Interviewer: An arginine on one of the target's helices stands out at this site, offering a positive charge to whatever binds there. The target is a DUF4177 domain-containing protein from Acidobacteriota, and the binder is a nanobody whose three CDR loops make the contacts. Numbering is sequential along each chain.
The target sequence is: MQFEYLVCQTQYSRVTFANGEWQGSVPLNAGDSQAALDSCPQVWDYLNQAGRAGWQLITAAHATITNEGQTSQVSYQLFLRRERMSDTSF
The starting nanobody, our first parent sequence, is: QVQLQESGGGLVQAGGSLRLSCATSTHNLRAWAMAWFRQAPGKEREFVAVLWRNLDDTDYANSVKNRFTISRDNAKNTVYLQMNSLKPEDTAVYYCAATPGTITYLTAEEFDNWGQGTQVTVSS
How much of what follows is measured?

Designer: None of it. The structures and the verdicts on binding are all computed, and no experiment stands behind them.

Interviewer: Then which contacts does the parent sequence begin with?

Designer: The helix arginine is Arg52, and the binder's Asp59 forms a salt bridge with it. Nearby, Leu55 in CDR2 packs against target Tyr46, Gln49 and Ala50. CDR1 lies by the loop around target Gly24 and Ser25, and CDR3 reaches target Asp45 through Thr102.

Interviewer: The first round changes two CDR1 residues. Is R30N/W32I predicted to be a gain-of-affinity change?

Designer: No, predicted affinity falls. Arg30 has a salt bridge with target Glu21, and Trp32 packs on target Ser25. Neither replacement settles into a reliable modelled position. Asparagine has no charge to offer Glu21, and isoleucine is not aromatic, which may explain the loss, but the pair can't be separated. The parent sequence stays.

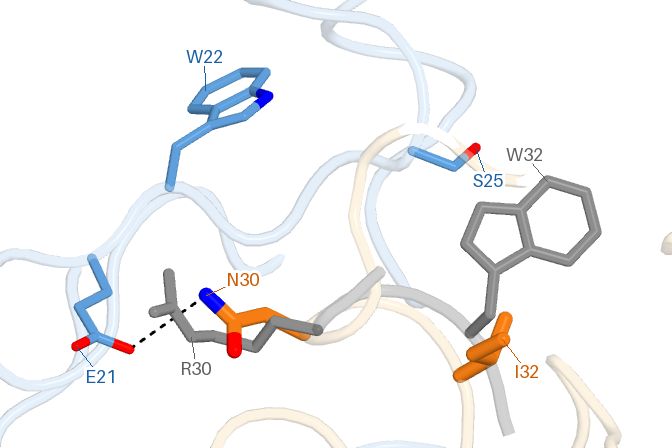
Close-up of R30N/W32I near target Glu21, Trp22 and Ser25, with the old side chains gray, the new ones orange and the target's residues blue. Dashes in these pictures mark polar contacts in a single prediction; the text goes by what most predictions agree on, which may be fewer bonds.

Interviewer: Now CDR2. Is the L55F variant expected to keep, gain or lose binding to the target?

Designer: It is likely to keep it, at about the same predicted level. Phe55 still touches target Tyr46, Gln49 and Ala50, and adds Leu6, Ala53 and Trp55. Meanwhile the binder's Trp52 and the backbone of Arg53 both lose contact with Gln49. Those losses may offset the larger ring's extra reach. The mutation isn't carried forward.

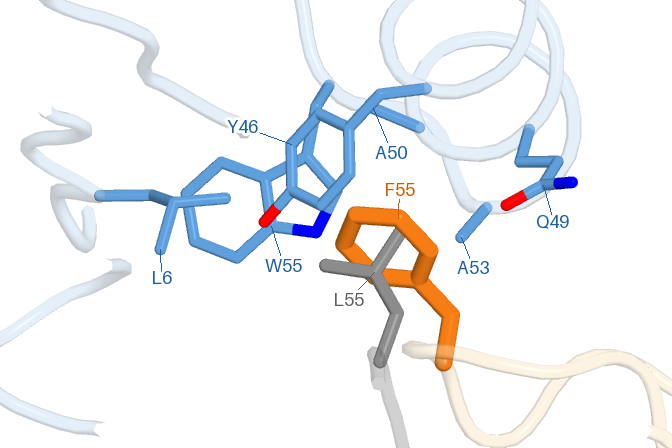
Close-up of L55F with target Leu6, Tyr46, Gln49, Ala50, Ala53 and Trp55.

Interviewer: Back to CDR1, with W32Y alone. Would it be expected to bind less well than the parent sequence?

Designer: Yes, less well, by prediction. Trp32 packs on target Ser25, while Tyr32 has no dependable modelled placement. Tyrosine is aromatic too, but smaller, so the site probably uses tryptophan's full size. The parent sequence is unchanged.

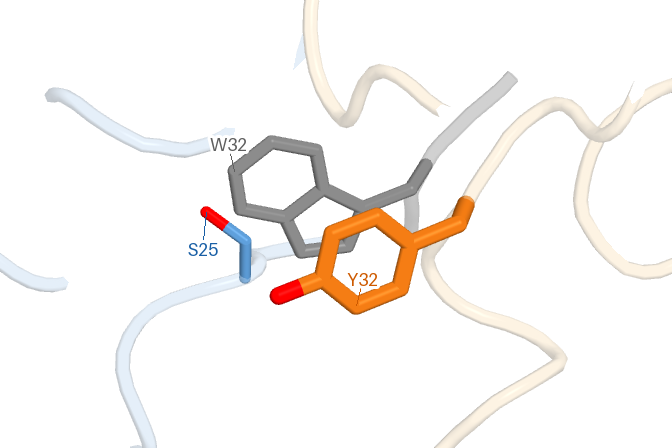
Close-up of W32Y beside target Ser25.

Interviewer: What consequence does A31H/R53Y have for predicted binding?

Designer: Binding becomes weaker in the model. Ala31, in CDR1, packs on target Ser25. Arg53, in CDR2, uses its side chain to hydrogen-bond the backbones of target Gln23 and Ser39, and it also packs on Pro41. Neither new side chain is placed with confidence. Tyrosine lacks arginine's charge and histidine is much bulkier than alanine; either could be the problem, and this round can't say which. The parent sequence stays.

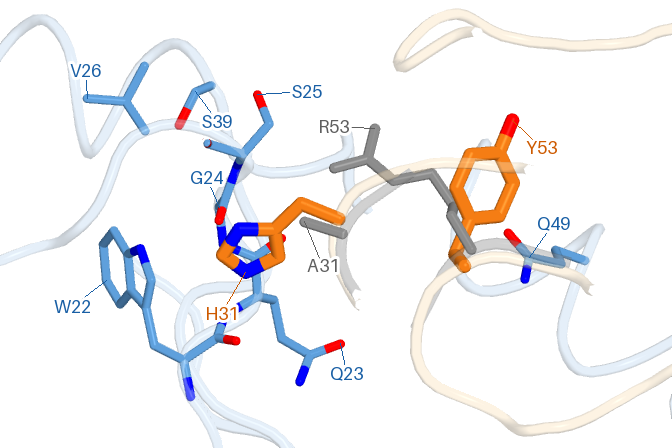
A31H/R53Y laid onto the earlier design's pose, with target Trp22, Gln23, Gly24, Ser25, Val26, Ser39 and Gln49.

Interviewer: Next is CDR3. Is the nanobody a worse binder, by prediction, after T102K?

Designer: No, it is predicted to bind better. Thr102 hydrogen-bonds to target Asp45 and packs on it. Lys102 keeps the packing and forms a salt bridge instead, and its positive charge plausibly suits that acid. The gain comes even though Asp59 loses its modelled salt bridge with Arg52. T102K joins the parent sequence.

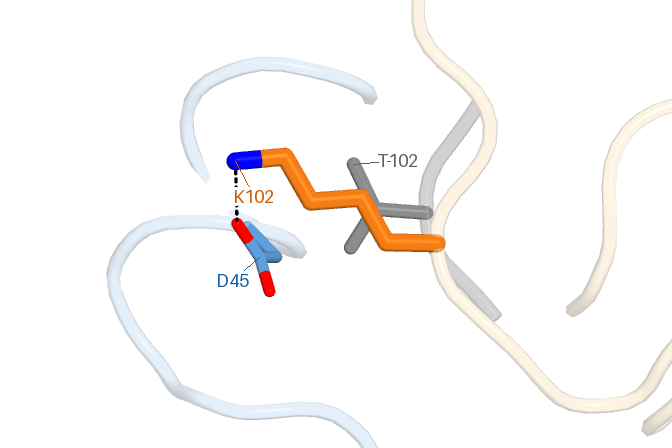
Close-up of T102K at target Asp45.

Interviewer: With Lys102 in place, does the R53K variant lose or gain predicted affinity?

Designer: Neither; it comes out about the same. Arg53's side-chain hydrogen bonds to the backbones of Gln23 and Ser39 disappear, as does its packing on Pro41. What remains is the hydrogen bond from the binder's own backbone at 53 to Gln49. Lysine keeps the positive charge, which may be enough here. The parent sequence keeps Arg53.

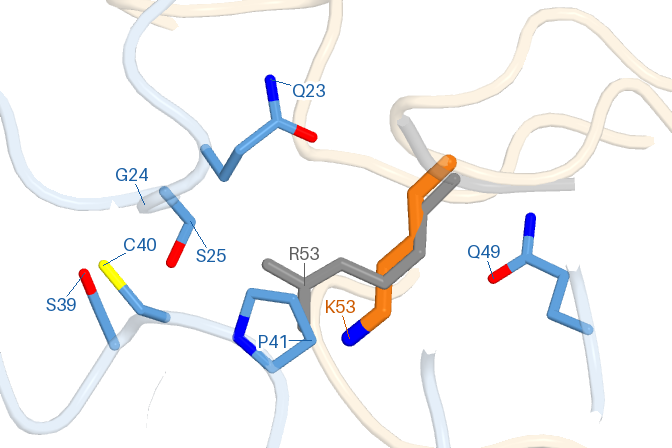
Close-up of R53K with target Gln23, Gly24, Ser25, Ser39, Cys40, Pro41 and Gln49.

Interviewer: Is D57N, also in CDR2, predicted to raise affinity?

Designer: Yes, predicted affinity improves. Asp57 hydrogen-bonds to target Gln49 and packs on Ala53. Asn57 gives up Ala53 but packs on Gln49 and hydrogen-bonds to its backbone. A neutral amide probably suits this neutral, polar neighbor better than an acid does. D57N is carried forward.

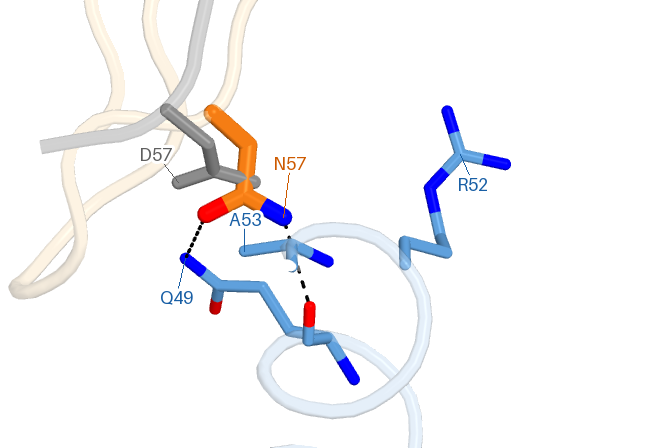
Close-up of D57N with target Gln49, Arg52 and Ala53.

Interviewer: L55F returns, now paired with a CDR3 mutation. Is L55F/T104R expected to keep, gain or lose binding?

Designer: It is likely to gain binding. Phe55 again reaches Leu6, Ala53 and Trp55 beyond leucine's contacts, and Asn57 now packs on Arg52. Residue 104 has no steady target contact as either threonine or arginine. The broader aromatic surface may help, but L55F made little difference in its earlier background, so the credit stays with the pair. Both mutations enter the parent sequence.

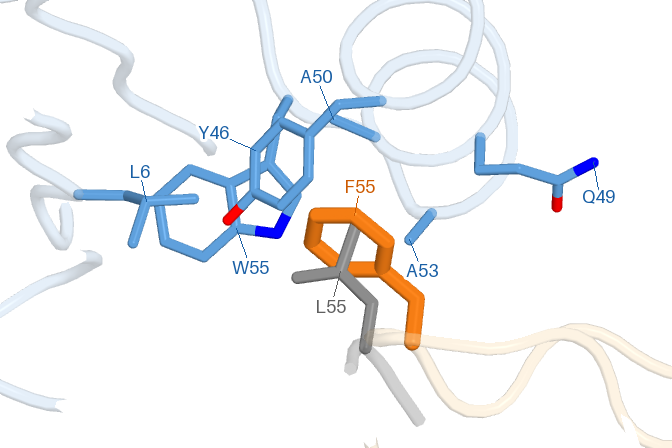
Close-up of L55F, from the L55F/T104R round, with target Leu6, Tyr46, Gln49, Ala50, Ala53 and Trp55.

Interviewer: Would the N54R variant be expected to bind less well than this new parent sequence?

Designer: Yes, far less well in the prediction. Asn54, in CDR2, hydrogen-bonds to target Gln23 and packs on Tyr46. Arg54 keeps both and adds Pro41 and a hydrogen bond to Gln23's backbone. Its neighbors pay, though: Arg53 loses its side-chain hydrogen bonds, and Trp52 leaves Gln49. Arginine's bulk may disturb them, but the contacts don't fully explain so large a drop. Asn54 stays.

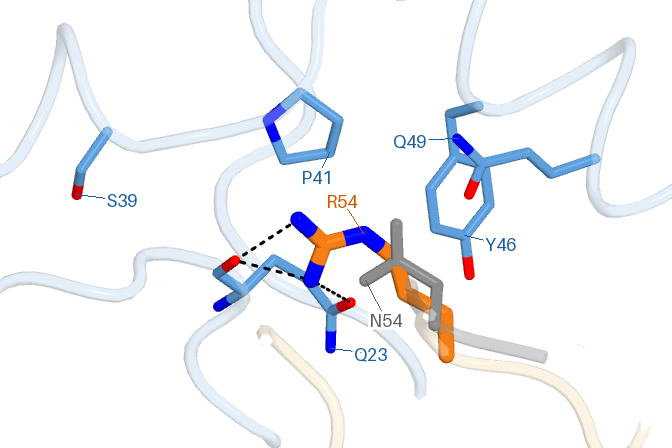
Close-up of N54R with target Gln23, Ser39, Pro41, Tyr46 and Gln49.

Interviewer: What does N54W/D59I do to predicted binding?

Designer: It weakens it. Trp54 gains packing on Pro41 and Gln49, yet Arg53 again loses its side-chain contacts. Ile59 makes no steady contact, so the salt bridge from Asp59 to Arg52 is gone. An uncharged side chain can't replace that bridge, a likely part of the loss, though the two mutations aren't tested apart. The parent sequence holds.

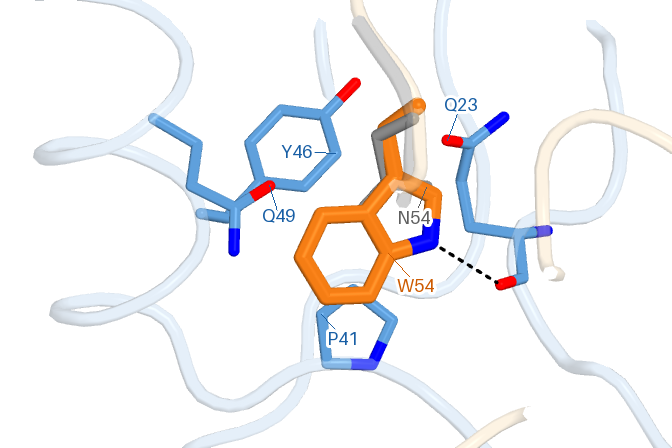
Close-up of N54W, from the N54W/D59I round, with target Gln23, Pro41, Tyr46 and Gln49.

Interviewer: D59E keeps the negative charge. Is the result a worse binder, by prediction?

Designer: Yes, it is predicted to bind far worse. Asp59 has its salt bridge with Arg52; Glu59 has no steady contact at all. The charge is the same and the side chain is longer, so length seems to matter here. The binder's backbone at Thr58 also loses its hydrogen bond to Arg52. Asp59 remains.

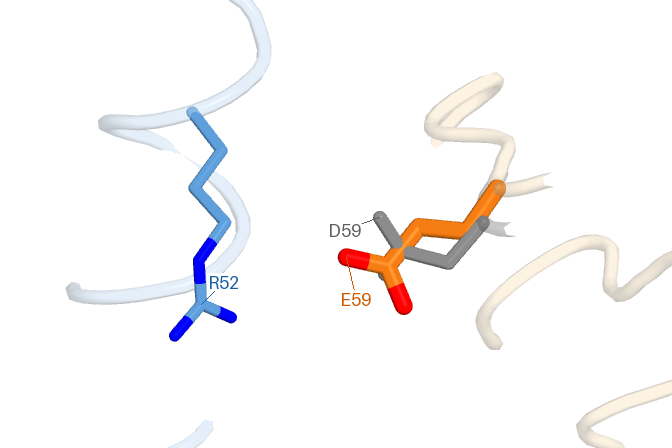
Close-up of D59E beside target Arg52.

Interviewer: N57D/K102T restores two starting residues. Does it lose or gain predicted affinity?

Designer: It loses a great deal. Asp57 takes up a salt bridge with Arg52, but Asp59 loses its own, and the hydrogen bonds from Asn57 to Gln49 vanish. Thr102 replaces lysine's packing on Asp45 with a hydrogen bond. Two nearby acids may compete for one arginine, though the shares of the two mutations remain unknown. The parent sequence keeps Asn57 and Lys102.

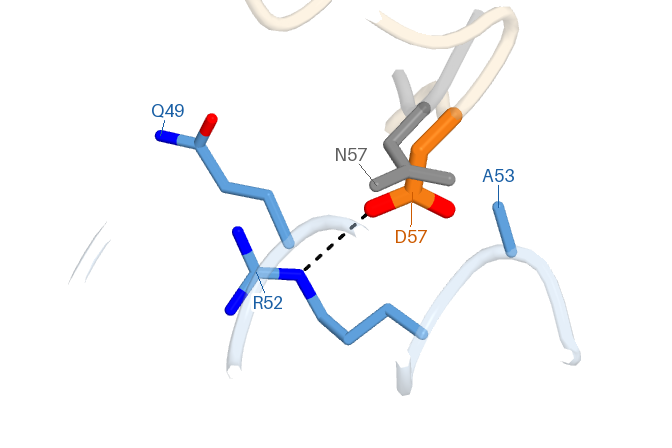
Close-up of N57D, from the N57D/K102T round, with target Gln49, Arg52 and Ala53.

Interviewer: Is F55W/T58R predicted to be a gain-of-affinity change?

Designer: No, it sharply reduces predicted affinity. Phe55 covers Leu6, Tyr46, Gln49, Ala50, Ala53 and Trp55, while Thr58 hydrogen-bonds to Arg52 through its backbone. Neither replacement finds a trustworthy modelled position. Tryptophan may be too large, and a new arginine so near Arg52 may be repelled; this round can't divide the blame. Neither is kept.

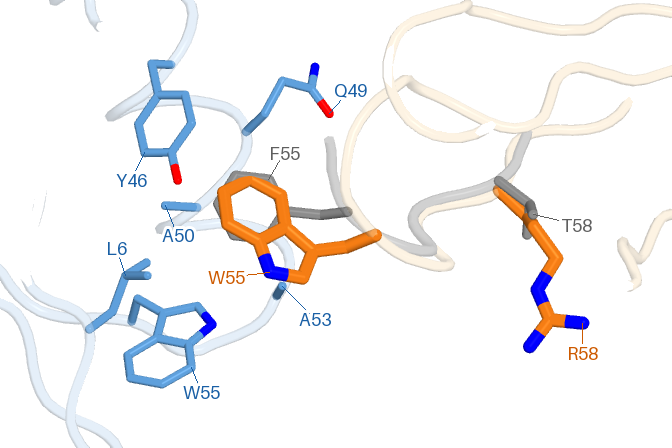
Close-up of F55W/T58R with target Leu6, Tyr46, Gln49, Ala50, Ala53 and Trp55.

Interviewer: In CDR1, is the N28Y variant expected to keep, gain or lose binding?

Designer: It is likely to lose binding. Asn28's side chain hydrogen-bonds to the backbone of target Gly24. Tyr28 loses that and packs on Pro27 instead. The small polar amide seems to fit this loop better than a bulky ring. Asn28 stays.

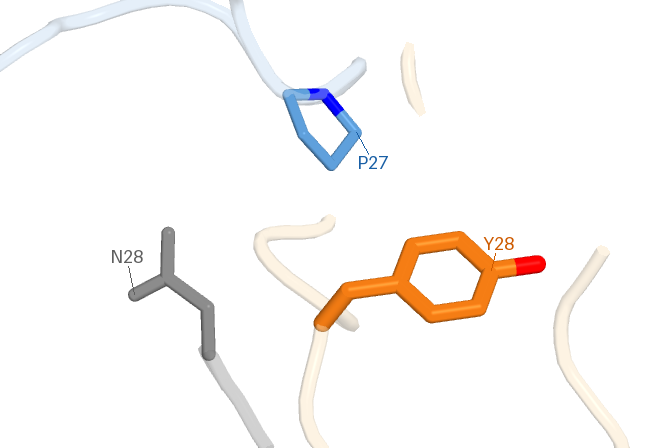
N28Y at target Pro27, with the old binder laid onto the new pose.

Interviewer: Would F55W on its own be expected to bind less well than the parent sequence?

Designer: Yes, far less well by prediction. Trp55 has no reliable modelled position, even with Thr58 untouched, so this mutation is damaging by itself. Since leucine and phenylalanine are both accepted here, tryptophan's extra size is the likely trouble. Phe55 is retained.

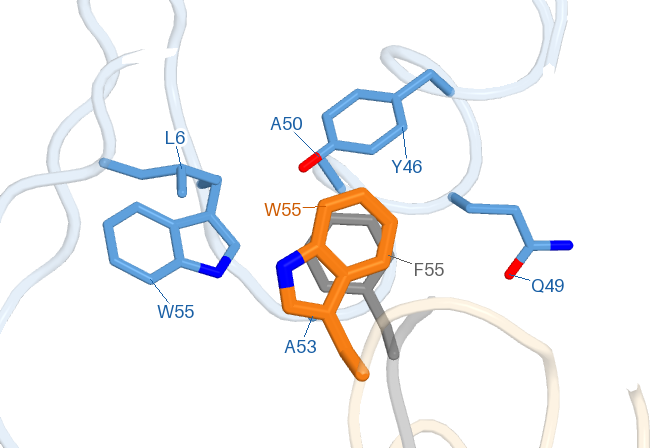
Close-up of F55W alone with target Leu6, Tyr46, Gln49, Ala50, Ala53 and Trp55.

Interviewer: What consequence does K102S have for predicted binding?

Designer: Binding becomes stronger in the model. In the current parent sequence, Lys102 only packs on Asp45, with no steady salt bridge. Ser102 hydrogen-bonds to that acid. A small hydroxyl side chain may be enough for this spot, though one changed contact doesn't fully explain the gain. K102S is carried forward.

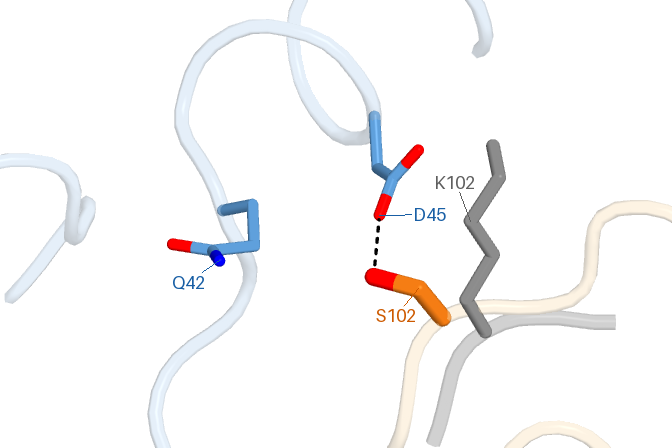
Close-up of K102S with target Gln42 and Asp45.

Interviewer: Where does that leave the design?

Designer: This is the overall best, predicted to bind far better than the start, with moderate confidence in its interface. It carries L55F, D57N, T102S and T104R.
The final sequence is: QVQLQESGGGLVQAGGSLRLSCATSTHNLRAWAMAWFRQAPGKEREFVAVLWRNFDNTDYANSVKNRFTISRDNAKNTVYLQMNSLKPEDTAVYYCAATPGSIRYLTAEEFDNWGQGTQVTVSS

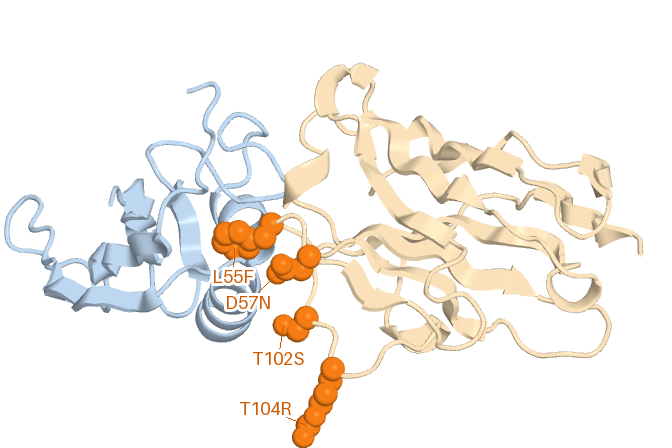
The whole final complex, with the target pale blue, the binder pale orange and the side chains that differ from the start shown as orange spheres.

Interviewer: So what does this target want from a binder?

Designer: The predictions favor a CDR2 that carries most of the interface. Position 55 needs a mid-sized hydrophobic side chain against Tyr46, Gln49 and Ala50; leucine and phenylalanine serve, and tryptophan is best avoided. Position 57 favors neutral asparagine beside Gln49. Position 59 favors aspartate for Arg52, since even glutamate fails. Asparagine looks best kept at 54: arginine does badly there, and tryptophan is tested only alongside D59I. At 53, lysine can stand in for arginine, while tyrosine is tested only with A31H.

In CDR1, keep tryptophan at 32 to pack on Ser25, and a small polar asparagine at 28 for Gly24's backbone.

In CDR3, position 102 should answer Asp45. Lysine improves on threonine in the early background and serine improves on lysine later, but serine and threonine are never compared directly. Arg104 touches nothing steadily and arrives with L55F, so its value remains open.

Above all, added contacts are no guarantee: N54R gains several and still does far worse.